Scientist: The target is an HTH arsR-type domain-containing protein: MNYDELSDVLKVIADPNRLKILELISCEGLKACEILENFHFSQPTLSYHMKLLYSSGLVHKSRQGRWIFYRLNDQRVDQVKEMFQQVFGADQSRCLCQEIRLQEAER

The starting binder is a nanobody: QVQLQESGGGLVQAGGSLRLSCAASGSDISINDNGWYRQAPGKEREFVATIRLLNYTEYADSVKGRFTISRDNAKNTVYLQMNSLKPEDTAVYYCAVIEYSEDLALDDTDYWGQGTQVTVSS

Backbone model:
């Protein structure tokens, strides 16, 4: 488990605007202007949020005509979901305390 | 003015290792995406590895498990550690820096180095 990596991604997710952006583009991607229409903030503010989302790997961007198009990176989303689940002990066979006790057991 | 200088290439036997470096000036790599690409003679330039601002990395399938991209923000330098090298890795390796455009209507700006030759003998 890479706790630093997970922590960095969770910090990006921990924002109401970025959560809403991720949900907006979850079925199919959107152009930057279409995303902006769902908020009351400025284009530079949207650019800041999209930079963080892109930098974390959660979204892909591409040029579609003269517009920037954003979509989810499904592989990264699944990776983050799995890492997050491991923190809360979703698989009891991988409990760190159990591994230590098994190593201390005779034979 | 952004300048990228690759180094660390050379001749190495198959199974060997090399570490490429890309020293950047005029651009802060800690706030940009960075990548490595390669071009063999007579072939198109192909993706090798990329590292995004928050250290999300991606690799071409042909190099996964053998190559590692990293960076040192204090030295403004990007690295590519190449292990278990194969003759098919022979190419000119290019460093790239991609400055994210804050204007959503404009493209990102790509900067490229001059390249460093990697030759893997069998």
């Amino acid at each position: 488990m890479n706790y630093d990596e997970l922590s960095d991604v969770l910090k990006v997710i921990a924002d109401p605007n970025r959560l809403k952006i991720l949900e907006l583009i979850s079925c199919e991607g959107l152009k930057a202007c279409e995303i902006l229409e769902n908020f009351h903030f400025s284009q530079p503010t949207l650019s800041y949020h999209m930079k963080l989302l892109y930098s974390s790997g959660l979204v892909h961007k591409s040029r579609q005509g003269r517009w920037i198009f954003y979509r989810l990176n499904d592989q990264r989303v699944d990776q983050v979901k799995e890492m997050f689940q491991q923190v809360f002990g979703a698989d009891q066979s991988r409990c760190l305390c159990q591994e230590i006790r098994l190593q201390e057991a005779e034979r | 003015q952004v300048q990228l200088q690759e180094s660390g290439g050379g001749l190495v036997q198959a199974g060997g290792s090399l570490r490429l470096s890309c020293a950047a000036s005029g651009s802060d790599i800690s706030i940009n995406d960075n990548g490595w690409y390669r071009q063999a003679p007579g072939k198109e330039r192909e993706f090798v590895a990329t590292i995004r601002l928050l250290n999300y990395t991606e690799y071409a399938d042909s190099v996964k498990g053998r190559f590692t991209i990293s960076r040192d923000n204090a030295k403004n330098t990007v690295y590519l550690q190449m292990n278990s090298l194969k003759p098919e890795d022979t190419a000119v390796y290019y460093c790239a820096v991609i400055e994210y455009s804050e204007d959503l209507a404009l493209d990102d700006t790509d900067y490229w180095g001059q390249g460093t030759q990697v030759t893997v003998s069998s």

Where do they meet?

Colleague: Nothing here is measured in a lab: structures and outcomes alike are computed. Numbering runs sequentially along each chain, without an antibody scheme. The binder's CDR2 loop covers a helix end around target Tyr54, Ser55 and Gly57. CDR3 lies along that helix, near target Gln43, Ser47 and Lys51, and pairs acidic side chains with target Lys61 and Arg63 on a strand. This binder is our first template.

Scientist: Does the variant with proline in place of Arg52 and phenylalanine in place of Tyr100 bind more tightly?

Colleague: No, less tightly, by prediction. Binder Arg52 hydrogen-bonds to target His60 and the backbone of target Tyr54 and Val59, while binder Tyr100 bonds to target Tyr70. Neither replacement can donate those bonds, but the variant has no reliable pose to confirm a cause.

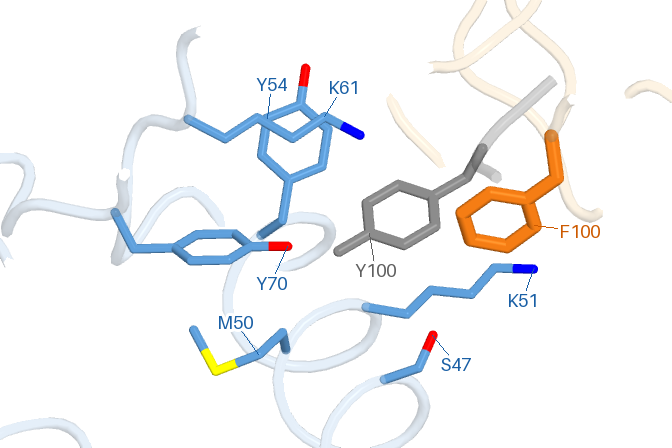
Phenylalanine (orange) in place of Tyr100 (gray), overlaid on the template's pose, with target Tyr54, Lys61 and Tyr70 (blue). Throughout, dashed lines are the polar contacts of just the one model drawn; some don't hold up in repeat predictions, and the text doesn't count them.

Scientist: Before I order asparagine in place of Arg52, again with phenylalanine in place of Tyr100, does that hurt binding?

Colleague: Yes, predicted binding suffers. Asparagine is polar but probably too short to reach arginine's partners. The pose is uncertain, and the phenylalanine could also be responsible.

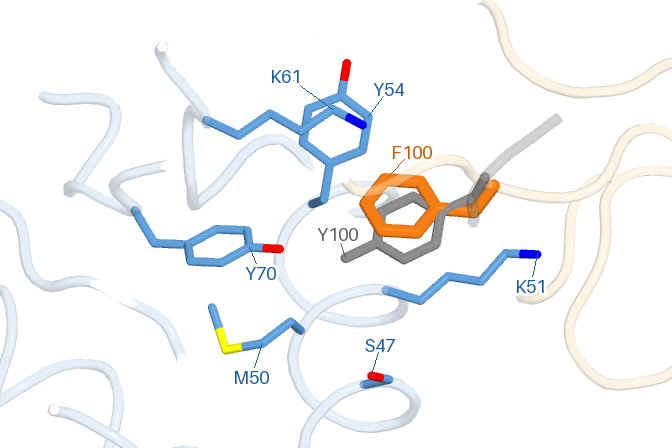
Phenylalanine in place of Tyr100, with target Lys51, Tyr54 and Tyr70.

Scientist: Were the binder to carry phenylalanine in place of Leu53 and lysine in place of Tyr100, how would it fare?

Colleague: Likely worse than the template. Binder Leu53 rests against target Ser55, and binder Tyr100 against target Lys51, Tyr54 and Lys61. Those lysines might repel another, though no dependable structure shows it.

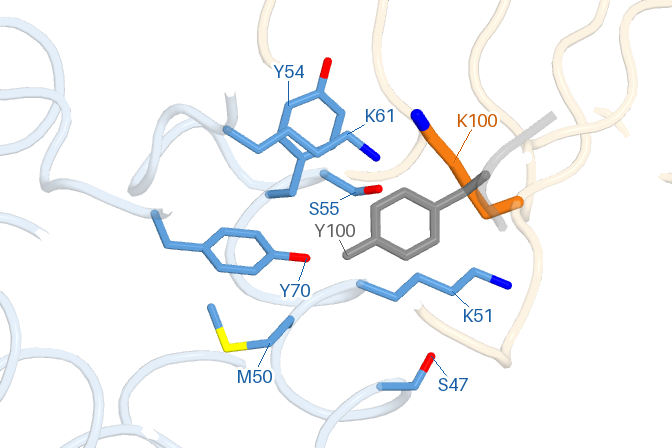
Lysine in place of Tyr100, with target Lys51, Tyr54 and Lys61.

Scientist: Would I regret ordering isoleucine in place of Leu54 and histidine in place of Leu106?

Colleague: Probably; modelled binding gets worse. Both leucines hydrogen-bond through their backbones, to target Ser55 and Arg63 respectively. The replacements could in principle do likewise, and without a trustworthy pose the loss is unexplained.

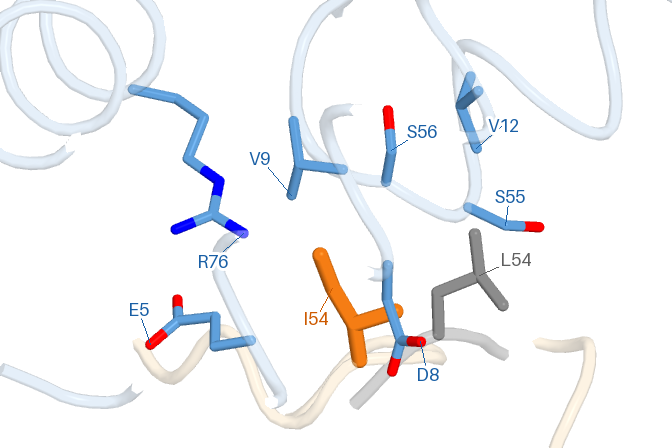
Isoleucine in place of Leu54, with target Asp8, Ser55 and Ser56.

Scientist: Does glutamate in place of Tyr56 tighten binding?

Colleague: No, it is predicted to loosen it. The tyrosine lies against target Ser56, Gly57 and Arg76 and hydrogen-bonds to target Asn73. Glutamate's placement is unclear, but a negative charge apparently cannot substitute for that broad ring.

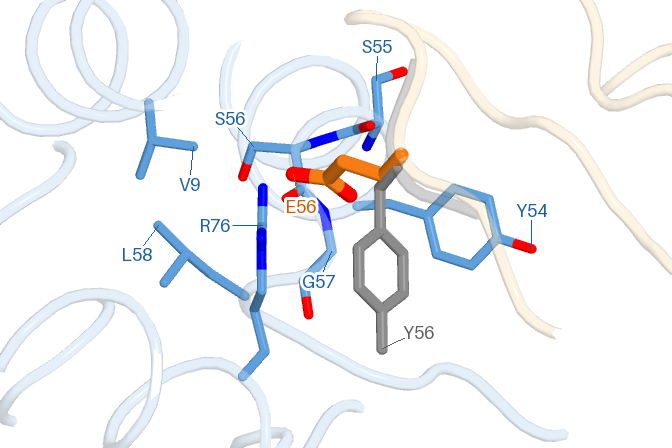
Glutamate in place of Tyr56, overlaid on the template's pose, with target Ser56, Gly57 and Arg76.

Scientist: Before tryptophan in place of Leu53 goes on the order sheet, does it hurt?

Colleague: Yes, computed binding suffers. Leucine sits against target Ser55, where a bulky double ring may not fit. That is an inference, since the variant cannot be placed with confidence.

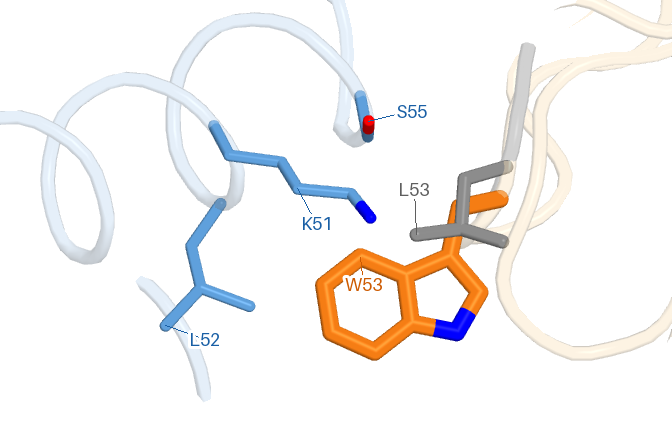
Tryptophan in place of Leu53, with target Lys51, Leu52 and Ser55.

Scientist: How would proline in place of Arg52 fare alongside lysine in place of Leu53?

Colleague: Likely worse than the template. Arginine's hydrogen-bonding group disappears, and a charge replaces the leucine beside target Ser55. Either could matter, and the new pose is unresolved.

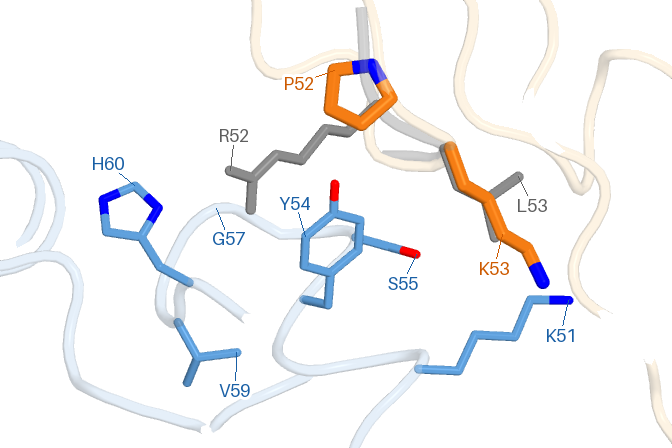
Proline and lysine in place of Arg52 and Leu53, overlaid on the template's pose, with target Tyr54, Ser55 and His60.

Scientist: Would I regret leucine in place of Tyr56 with phenylalanine in place of Leu106?

Colleague: Probably; predicted binding weakens. Leucine lacks tyrosine's ring and cannot reproduce its bond to target Asn73. With paired mutations and an unreliable pose, that is only a possible cause.

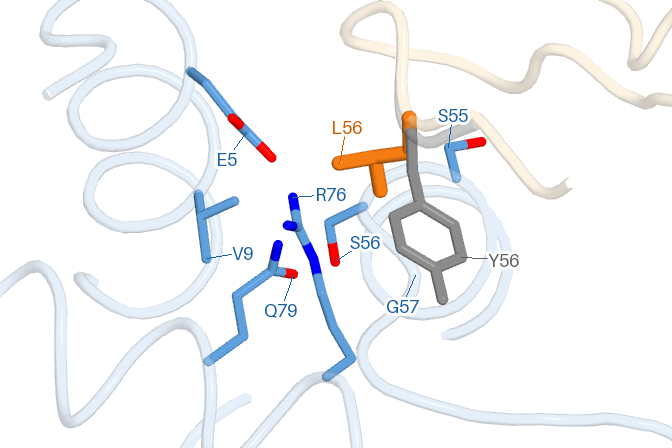
Leucine in place of Tyr56, overlaid on the template's pose, with target Gly57 and Arg76.

Scientist: Does the variant with aspartate in place of Glu58 and glycine in place of Asp108 bind more tightly?

Colleague: No, it is expected to bind less tightly. Binder Glu58 only grazes target His60 and Asn73, whereas binder Asp108 forms a salt bridge with target Lys61. Losing that bridge is a plausible cause, though the pose is uncertain and neither mutation is isolated.

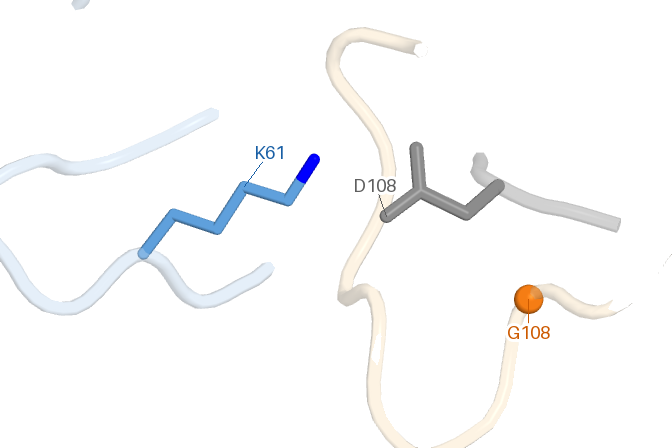
Glycine in place of Asp108, with target Lys61.

Scientist: Before I order valine in place of Tyr100 and glycine in place of Leu106, do they hurt?

Colleague: No, they are predicted to help, and both enter the template. Valine gives up tyrosine's packing and its bond to target Tyr70, only brushing target Tyr54 and Lys61. Glycine keeps the backbone bond to target Arg63. The contacts don't explain the gain, but the tyrosine is evidently dispensable in this pairing.

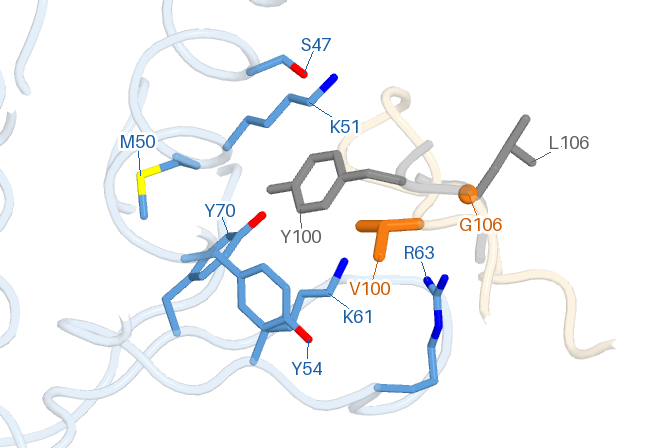
Valine and glycine in place of Tyr100 and Leu106, with target Tyr54, Lys61 and Arg63.

Scientist: Were this template to carry asparagine in place of Asp103, how would it fare?

Colleague: Likely on par, so the template stays. Either residue scarcely reaches target Gln43, suggesting the charge matters little. Binder Ala105 loses its backbone bond to target Arg63 at no evident cost.

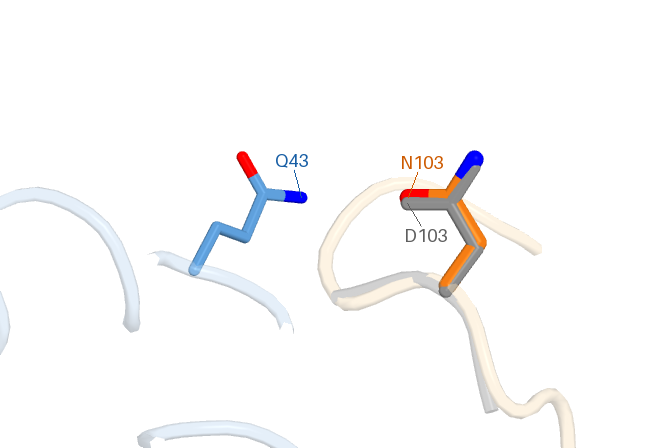
Asparagine in place of Asp103, with target Gln43.

Scientist: Would I regret aspartate in place of Glu102 with threonine in place of Asp103?

Colleague: No, predicted binding improves, and both are kept. The shorter acid retains the salt bridge to target Lys51 and the backbone bond to target Ser47. Threonine skims that serine instead of target Gln43. A less flexible acid may help, but the credit belongs to the pair.

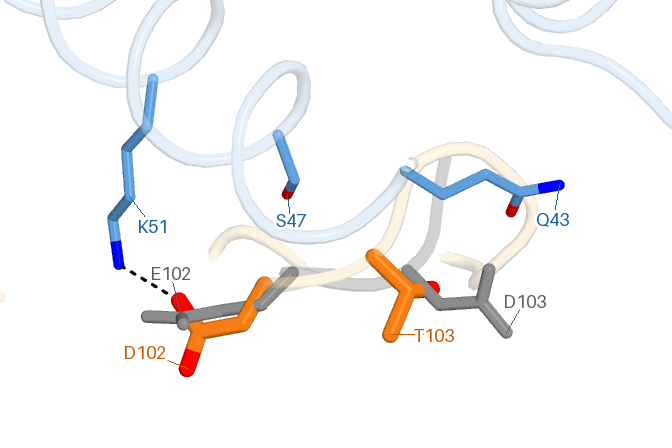
Aspartate and threonine in place of Glu102 and Asp103, with target Gln43, Ser47 and Lys51.

Scientist: Does tyrosine in place of Ala105 make it bind more tightly?

Colleague: Yes, more tightly as modelled, and it joins the template. Both residues bond to target Arg63 through the backbone, so the contacts leave the ring's benefit unexplained.

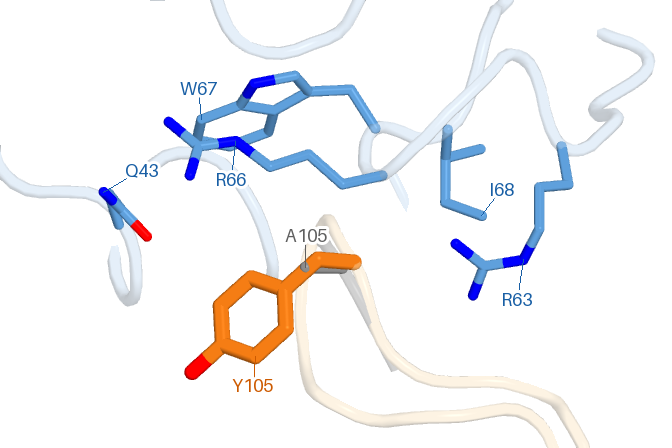
Tyrosine in place of Ala105, with target Gln43, Arg63 and Trp67.

Scientist: Before I order methionine in place of Leu53, does it hurt binding?

Colleague: No, it is computed to help, and it carries forward. Methionine rests against target Ser55 as leucine does. Its flexible, unbranched chain may settle there more easily than leucine or the rigid tryptophan.

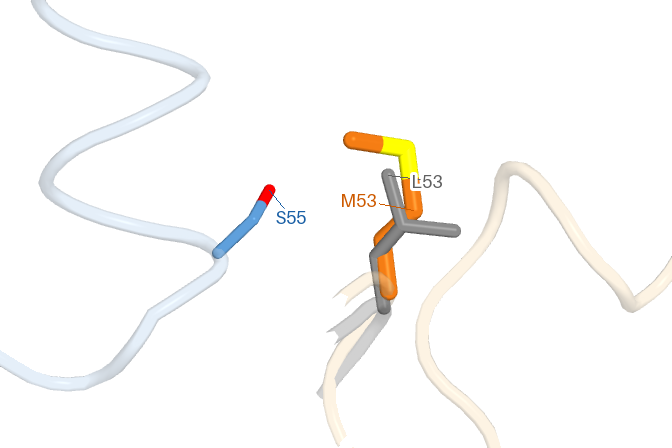
Methionine in place of Leu53, with target Ser55.

Scientist: How would the binder fare with glycine in place of Asn55 and tyrosine in place of Asp110?

Colleague: Likely better, making this the template. Asparagine grazes target Ser55, glycine grazes target Glu5 and Arg76, and binder position 110 has no steady contact either way. Elsewhere, binder Leu54 gains packing against target Asp8 and a backbone bond to target Arg76, and binder Val100 meets target Lys51. Binder Asp33, Arg52 and Tyr56 each lose some packing. Glycine may let CDR2 resettle, though the tyrosine could contribute.

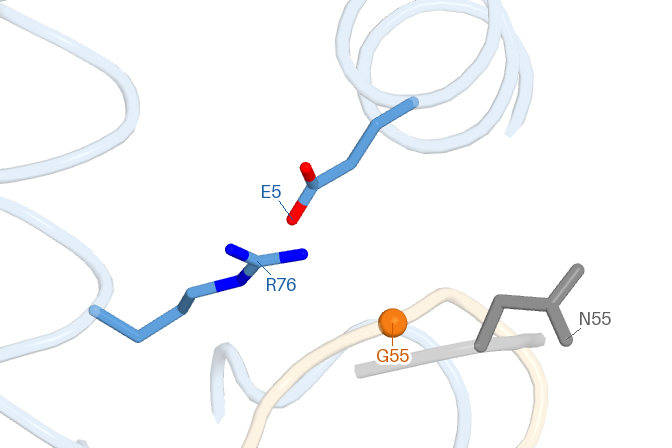
Glycine in place of Asn55, with target Glu5 and Arg76.

Scientist: Is valine in place of Thr103 something I'd regret?

Colleague: Probably; predicted binding gets worse. In this template, threonine's backbone bonds to target Ser47, which valine hardly reaches. Binder Val100 and Leu104 also lose their packing against target Lys51 and Trp67 respectively. Exchanging a hydroxyl for a methyl may shift the loop.

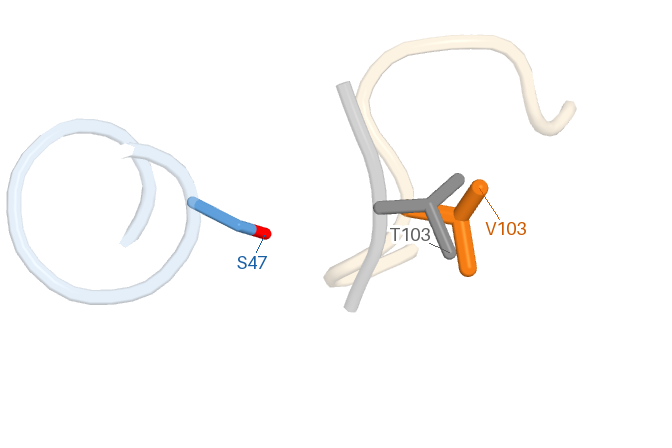
Valine in place of Thr103, with target Ser47.

Scientist: Does the variant with glycine in place of Tyr56 bind more tightly?

Colleague: No, far less tightly, by prediction. The ring's packing against target Gly57, Asn73 and Arg76 goes, along with its hydrogen bond, leaving only glancing contacts. Binder Asp33 and Leu104 also lose bonds to target Tyr54 and Ile68 respectively. New CDR3 contacts don't compensate, suggesting that this tyrosine steadies the wider interface.

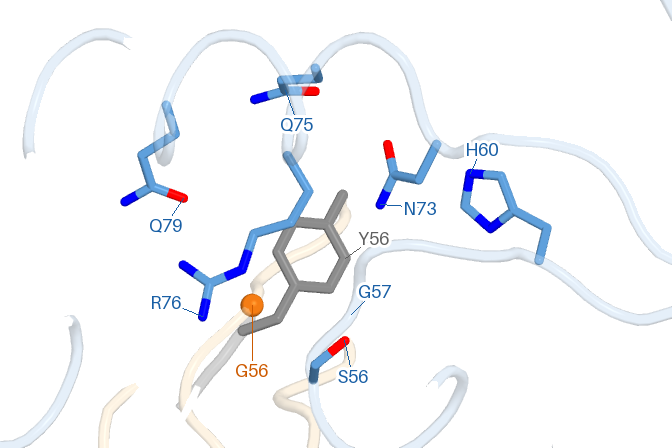
Glycine in place of Tyr56, with target Gly57, Asn73 and Arg76.

Scientist: Which design comes out best overall?

Colleague: The template carrying Met53, Gly55, Val100, Asp102, Thr103, Tyr105, Gly106 and Tyr110. It is predicted to bind far better than the start, with a confidently modelled interface. Its sequence is: QVQLQESGGGLVQAGGSLRLSCAASGSDISINDNGWYRQAPGKEREFVATIRMLGYTEYADSVKGRFTISRDNAKNTVYLQMNSLKPEDTAVYYCAVIEVSDTLYGDDTYYWGQGTQVTVSS

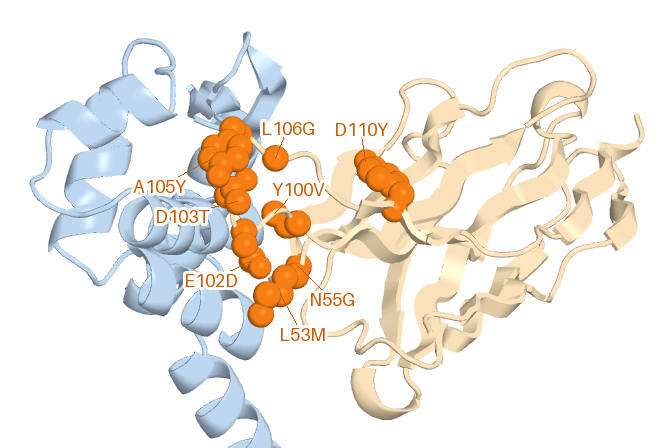
The final complex, with the target pale blue, the binder pale orange and side chains that differ from the start as orange spheres.

Scientist: What does this target want from a binder?

Colleague: In CDR2, the predictions favor tyrosine at 56, covering target Gly57 and Arg76 and bonding to target Asn73. They favor flexible methionine at 53 and keeping Arg52 and Leu54 at the helix end, although those two are never changed alone. In CDR1, Asp33 supplies a bond to target Tyr54.

In CDR3, they favor acids at 102, 107 and 108, facing target Lys51, Arg63 and Lys61 respectively, and hydrophobic Leu104 against target Ala32, Leu46 and Trp67, though this rests mainly on contacts. Backbone bonds to target Ser47, Arg63 and Ile68 hold the loop, with threonine preferred over valine at 103 and tyrosine over alanine at 105. Binder Val100 with Gly106, and Gly55 with Tyr110, are supported only as pairs.

The predictions argue against removing the binder's ring at 56, putting tryptophan at 53, or using combinations that strip away Arg52 or Asp108.